The surface covered by this antibody Fv lay on a bacterial Xre family DNA binding protein. It took in one face of a helix near the N-terminus, the loop after that helix, and part of a proline-rich tail.

Target: MPGKIGNHIRQLRFAHGQMTQEALAQAVGITRQTVIALEAERYAPSLDLALRLAAEFGIGVDRVFFRRDADGMPPAPLPTEPTT

Starting Fv: VH: QVQLVQSGAEVKKPGASVKVSCKASGYTITYDVVHWVRQAPGQGLEWMGTILDDLGVLNYAQKFQGRVSMTRDTSTSTVYMELSSLRYEDTAVYYCARLGFYYTDSGGGSEFEVEDYWGQGTLVTVSS VL: QSVLTQPASVSGSPGQSITISCTGTSSDVGGYFSFSWYQQHPGKAPKLMIYEDDERFSGVSSRFSGSKSGNTASLTISGLQAEDEADYYCFSSVRKGDQVFGGGTKLTVL

A model of the two together, with the target as the first chain:
């Protein structure tokens, strides 16, 4: 859906050691059911919650949450520079 | 059909470096979690690191800190793993493994999909 | 030596159920991190069977189930078949961003 708030929470949990939904919920002070609803895009977080989630992953809030484009897709990422 | 095609087998001397490529075919690598995993002859699987650099995530196993580098080239849909200061015990088959995570909007809600793709493996032999 | 401990081998007869255990040594493993299970046939790349402790990957037979209690994950295979003979690896974490495979379990179907 265009304009819907999407997220990368599940990818980030998996990249950060397969963190459980319960562990994330406890870290940011919400229920596991709220994490499930966020991952399924059934619930758009308040700014405060979005910032707390981003802080748990150690990245900017714009790396965790995004507005879906006209085709319902996440924005295209910028090319990354190799570090080698 | 989605495939991960890895570069060919290599023979290296101790102290050298090797760079293994893993090219996606049938899709573009974006927002995917990619693991590098190796398996020495007759041994188990060993996690080397994880890259999700679209989101700024790059994690290396402590054992390889300082001698492993994992990068992505989006223009060619290719991920790389470079291992330096090679030792005899680095002889192994090296795999890239992609976990695709995405939501589909089918009929009133998002559905989560998980994908699991592995490259064919790249044998790296370290010998003098 | 892996921090996720699996038995080196298990065996069973066709039609039986077997369970492969995977026990973490850190108090954080079971509570903070979930487990995945991979199957590997000889000469082949591994295949994902179970993720997030108990979710079957698409196309995996309902004969395969995962569970977790405390620090221990379990993979249970019911109705054992010859093609289930393979190596099985658990996969989880010891800390955020530091993942690990178990040592692997060879399943023999007798």

Nothing here was assayed: the structures were predicted, and each outcome reflects a computed score for the modelled interface. Binder residues are marked HC (heavy chain) or LC (light chain) and numbered sequentially along each chain, while unmarked residues belong to the target. Each design was compared with the parent, the best design up to that point.

The first design had arginine in place of HC Leu52 and threonine in place of HC Asp54, both in CDR-H2. The leucine had rested on Gln11 and Ala15, the aspartate on Pro77. Computed binding fell sharply. No reliable complex emerged, so any explanation is tentative, but a long, charged arginine may have suited the small Ala15 patch poorly.

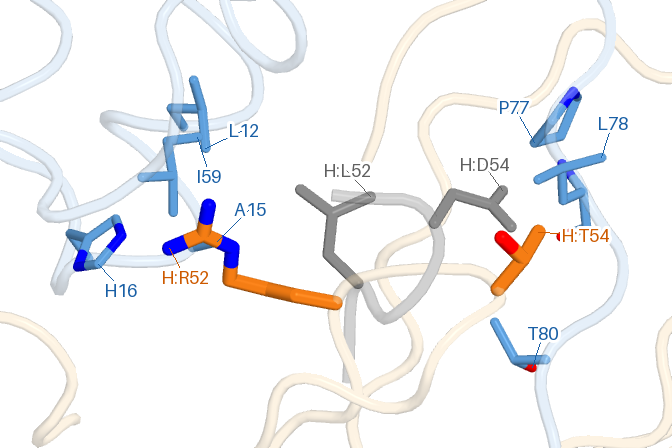
Arginine at HC 52 and threonine at HC 54 are overlaid on the parent's pose near Ala15 and Pro77, with old side chains gray, new ones orange and target residues blue. Dashes in these pictures mark polar contacts in a single prediction; the text follows the consensus of the predictions, so the two can differ.

In CDR-H3, the second design put tyrosine in place of both HC Asp105 and HC Ser110, and tryptophan in place of HC Phe112. The old residues had, respectively, grazed Met1, leaned on Ala40 and grazed Arg10. This combination was predicted to be beneficial and became the parent. HC Tyr110 made a backbone hydrogen bond with Ala40 and lay against Glu41 and Arg68, HC Trp112 covered Arg10 and Phe14, and HC Tyr105 merely brushed Lys4. The larger rings probably buried more surface, though their separate contributions were unknown.

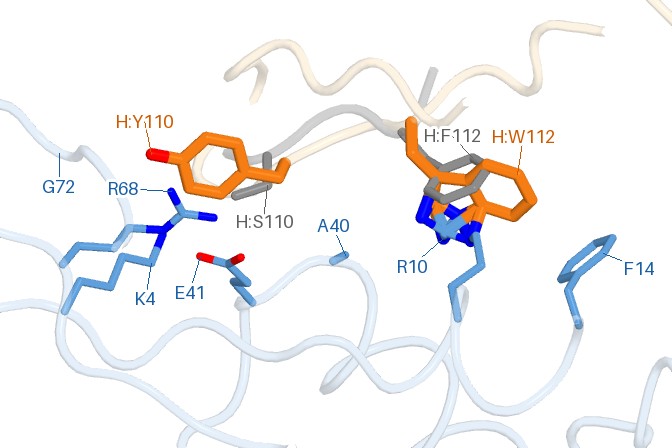
Tyrosine at HC 110 and tryptophan at HC 112 appear with Arg10, Phe14, Ala40, Glu41 and Arg68.

Next came isoleucine in place of HC Asp54, histidine in place of HC Leu58 and glutamine in place of LC Phe33. The aspartate had touched Pro77 and bonded to Arg63 through its backbone, the leucine had no lasting partner, and the phenylalanine had covered Gly17. The prediction was neutral, and the parent stayed. Isoleucine kept the aspartate's contacts, suggesting that they needed no charge, while glutamine only skimmed the loop.

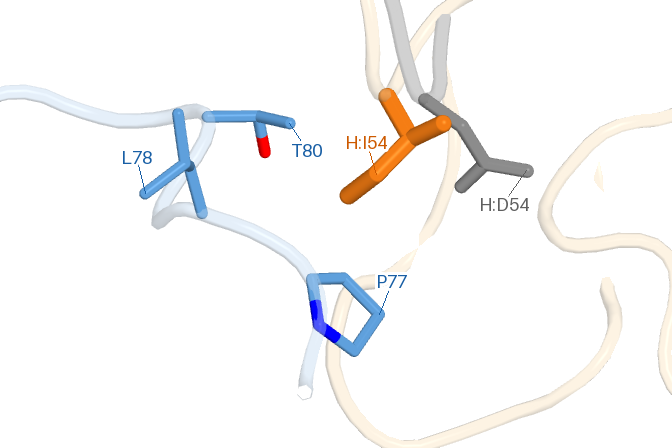
Isoleucine at HC 54 is shown with Pro77, Leu78 and Thr80.

The fourth design carried asparagine in place of HC Val57, which had touched His16, and arginine in place of LC Tyr32, which had lain on Met19 and Ala23 and hydrogen-bonded to Thr20 and Glu56. It was far inferior by the score. The binder shifted: arginine held Thr20 and Ala23 but lost Met19 and Glu56, and asparagine left His16. Both polar replacements may have given up useful packing.

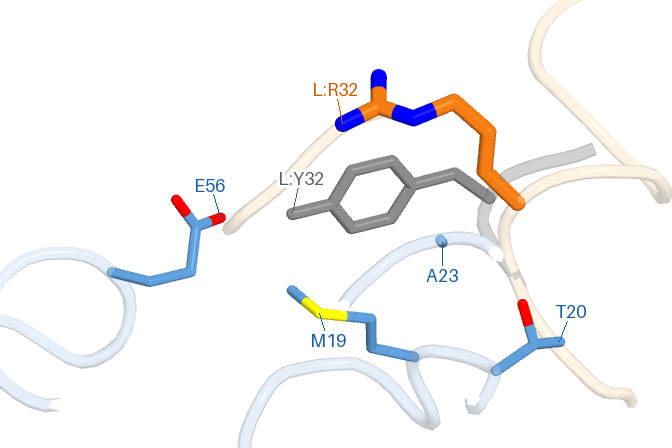
Arginine at LC 32 is drawn with Met19, Thr20, Ala23 and Glu56.

Tryptophan in place of HC Tyr105, which had brushed Lys4, was then paired with leucine in place of LC Ser34, which had hydrogen-bonded to the Gln18 backbone. Computed binding went down. Tryptophan only grazed Met1. Leucine kept the backbone-to-backbone bond and reached Thr20, but lacked a hydroxyl for the serine's side-chain bond, a plausible cost.

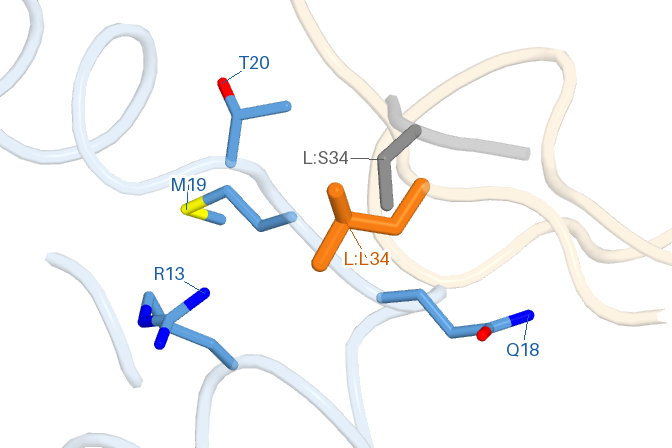
Leucine at LC 34 appears with Arg13, Gln18, Met19 and Thr20.

The sixth design used tryptophan in place of HC Leu52, on Gln11 and Ala15, and aspartate in place of HC Tyr103, a hydrogen-bond partner of Gln11. The pair was predicted to be deleterious. Tryptophan added contact with Leu12, but HC Leu55 lost it. Aspartate traded the Gln11 bond for a salt bridge to Arg68, close to the like-charged Glu41. Crowding or repulsion could have been responsible.

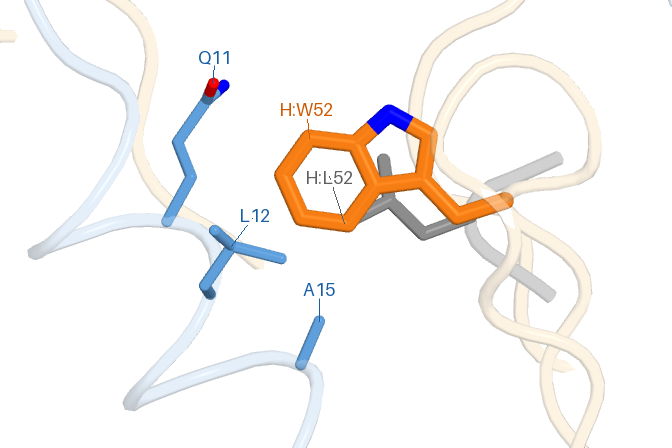
Tryptophan at HC 52 is shown beside Gln11, Leu12 and Ala15.

Asparagine went in place of both HC Tyr31, which had lain against His8 and Pro77, and LC Ser36, which had hydrogen-bonded to Gln18. Computed binding was essentially unchanged, and neither substitution was kept. HC Asn31 retained His8 without Pro77, and LC Asn36 preserved the Gln18 bond, suggesting that another small polar residue could serve there.

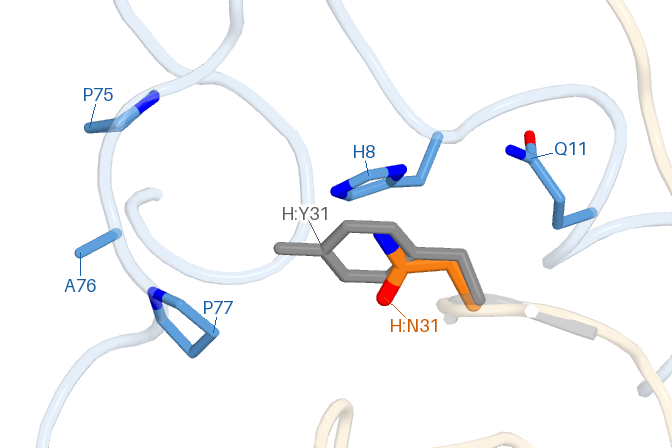
Asparagine at HC 31 is drawn with His8, Gln11 and Pro77.

The eighth design had asparagine in place of HC Asp53, leucine in place of LC Phe35 and aspartate in place of LC Glu52. The first two had only brushed Thr80 and Gln18, respectively, while the glutamate had formed a salt bridge with Arg13 and lain against Phe14. By the score, it was greatly inferior. HC Asn53 had no stable partner and LC Leu35 still grazed Gln18. LC Asp52 paired with Arg10 and lost both earlier partners, perhaps because it was a methylene shorter.

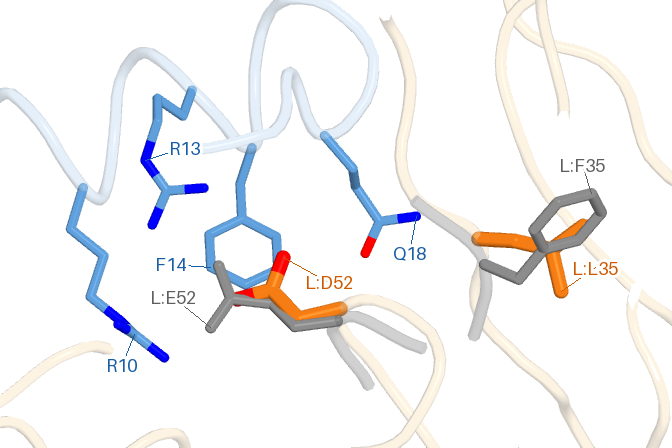
Aspartate at LC 52 and leucine at LC 35 appear with Arg10, Arg13, Phe14 and Gln18.

Tyrosine was tried in place of both HC Gly109, which had skimmed Ala40 and Arg42, and LC Phe33, which had covered Gly17. The effect was predicted to be neutral, so the parent stood. HC Tyr109 settled against Arg42 without evident benefit, and LC Tyr33 covered Gly17 as phenylalanine had.

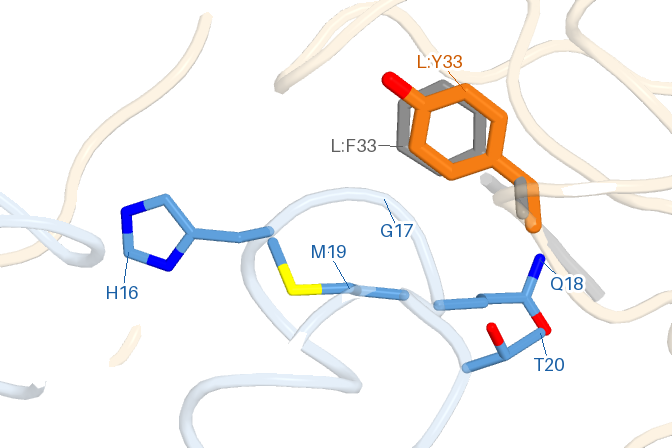
Tyrosine at LC 33 is shown with the loop from His16 to Thr20.

The tenth design combined histidine in place of HC Leu55, isoleucine in place of LC Phe91 and phenylalanine in place of LC Ser93. The leucine had touched His8 and Leu12, while the CDR-L3 residues had packed against and hydrogen-bonded to Gln18 and Gly17, respectively. Computed binding dropped steeply. In an altered pose, HC His55 moved to Ile59 and Arg63, LC Ile91 lost Gln18, and LC Phe93 touched Gly17 without the hydrogen bond. Loosening helix and loop together was the likely cause.

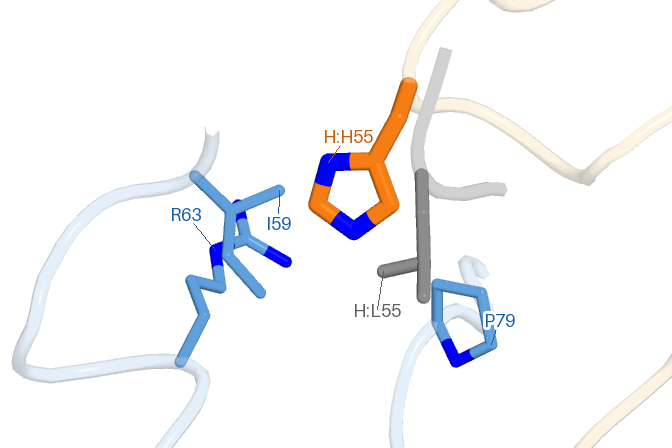
Histidine at HC 55 appears with Ile59 and Arg63, the parent overlaid on the new pose.

Valine in place of HC Asp54, beside Pro77 and Arg63, came with asparagine in place of LC Lys96, which had touched His16 and Met19 and formed a salt bridge and hydrogen bond with Glu56. The design was superior by the score and became the parent. Valine kept only Pro77, and asparagine made no lasting contact. These losses did not explain the gain, although LC Gln99 acquired a hydrogen bond to the Ala15 backbone.

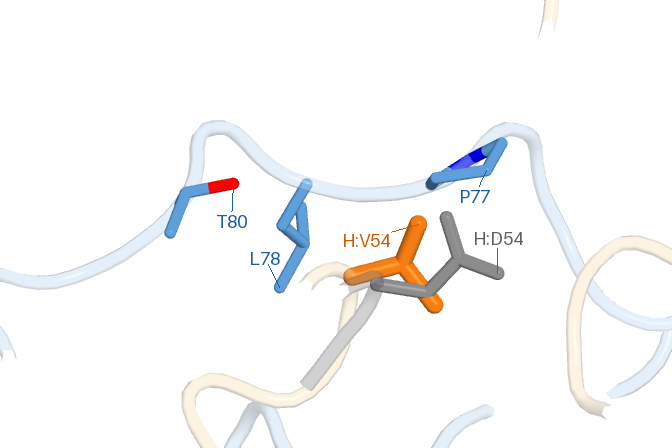
Valine at HC 54 is drawn with Pro77, Leu78 and Thr80.

The twelfth design set tyrosine in place of LC Phe33 and phenylalanine in place of LC Gln99. Both old residues had touched Gly17, and the glutamine had also bonded to Ala15. Computed binding went up, and both substitutions were carried forward. LC Tyr33 stayed on Gly17, while LC Phe99 spread over Ala15, Gly17 and Gln18. Glycine leaves the backbone open to a flat ring, so the new phenylalanine plausibly helped, though it was never tested alone.

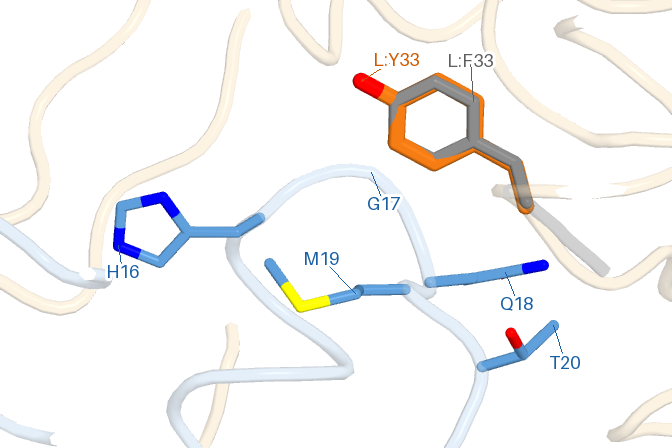
Tyrosine at LC 33 appears beside Gly17 and its loop neighbours.

Asparagine in place of LC Tyr33, over Gly17, was then joined by aspartate in place of LC Glu52, the partner of Arg13 and Phe14. The prediction was strongly deleterious. Asparagine still touched Gly17, but aspartate had no salt bridge and only grazed Phe14. Both designs containing LC Asp52 had fared poorly, suggesting that reach mattered, although other substitutions accompanied it each time.

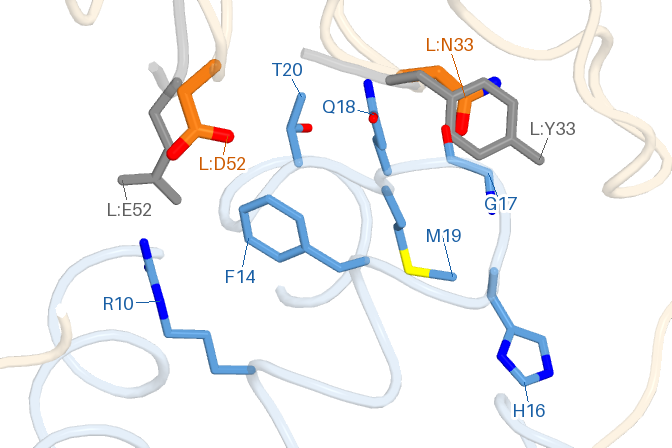
Asparagine at LC 33 and aspartate at LC 52 are shown with Arg10, Phe14 and Gly17.

The fourteenth design had arginine in place of HC Asp53, leucine in place of HC Tyr105 and tryptophan in place of LC Phe99. The aspartate had hydrogen-bonded to Thr80, the tyrosine had no regular partner, and the phenylalanine had covered Ala15, Gly17 and Gln18. It proved much inferior by the score. Without a dependable model of the complex, charge reversal and an oversized ring remained only possible explanations.

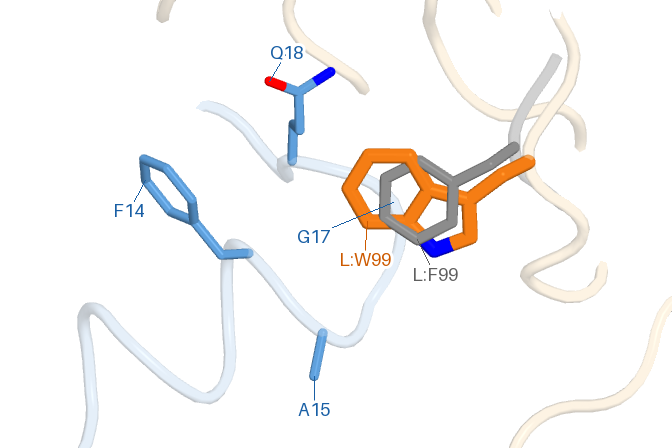
Tryptophan at LC 99 is drawn with Phe14, Ala15, Gly17 and Gln18.

Another design placed arginine in place of LC Gly31, lysine in place of LC Asn96 and asparagine in place of LC Gly97. The glycines had brushed Thr20 and Gly17, respectively, and the asparagine had no steady partner. Computed binding held level, and the parent was retained. Lysine regained His16 and the Glu56 backbone but not the salt bridge, and the other new residues made only glancing contacts. These positions seemed peripheral.

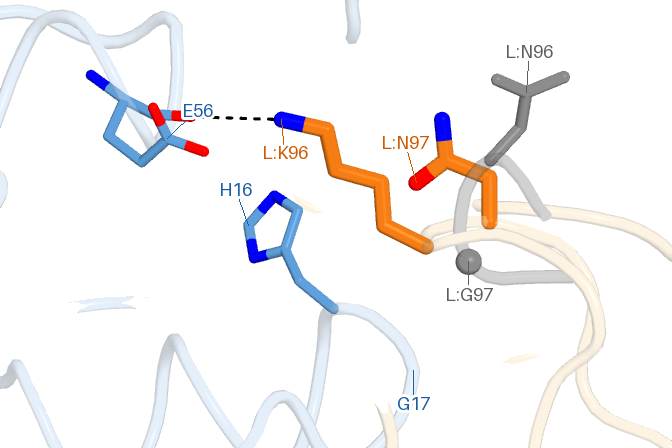
Lysine at LC 96 and asparagine at LC 97 appear with His16, Gly17 and Glu56.

The twelfth design was the best overall, far superior to the start by the score and with a confidently predicted interface. It carried HC Val54, HC Tyr105, HC Tyr110, HC Trp112, LC Tyr33, LC Asn96 and LC Phe99.

Final Fv: VH: QVQLVQSGAEVKKPGASVKVSCKASGYTITYDVVHWVRQAPGQGLEWMGTILDVLGVLNYAQKFQGRVSMTRDTSTSTVYMELSSLRYEDTAVYYCARLGFYYTYSGGGYEWEVEDYWGQGTLVTVSS VL: QSVLTQPASVSGSPGQSITISCTGTSSDVGGYYSFSWYQQHPGKAPKLMIYEDDERFSGVSSRFSGSKSGNTASLTISGLQAEDEADYYCFSSVRNGDFVFGGGTKLTVL

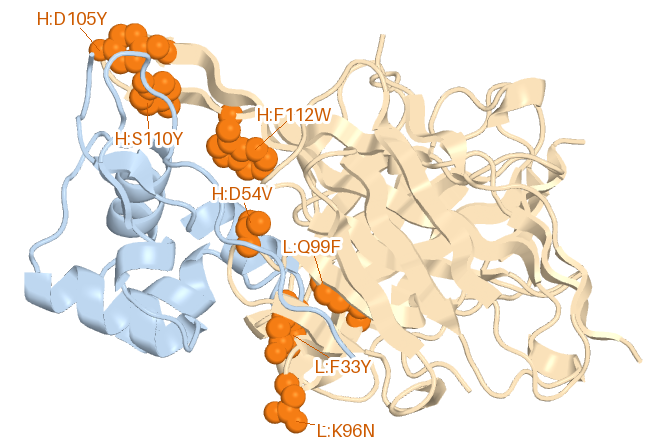
The whole final complex shows the target in pale blue, the binder in pale orange and side chains changed from the start as orange spheres.

Against this target, the predictions favored nonpolar cover for the helix, with leucines at HC 52 and HC 55 over His8, Gln11, Leu12 and Ala15, and aromatics at HC 101 and HC 112 over Arg10 and Phe14. They also favored tyrosines at HC 103 and HC 110 for Gln11 and the Ala40 region, and a glutamate at LC 52 long enough to reach Arg13. The loop from Gly17 to Thr20 was best served by rings at LC 32, LC 91 and LC 99, together with small hydrogen-bonding side chains at LC 34, LC 36 and LC 93. Charge appeared dispensable at HC 54 and LC 96.

Because substitutions always came in groups, the cautions remained inferences. The predictions disfavored arginine or tryptophan at HC 52, a shorter acid at LC 52, polar replacements for the side chains packed on the helix and loop, and bulky nonpolar groups where serines had bonded to the target's backbone.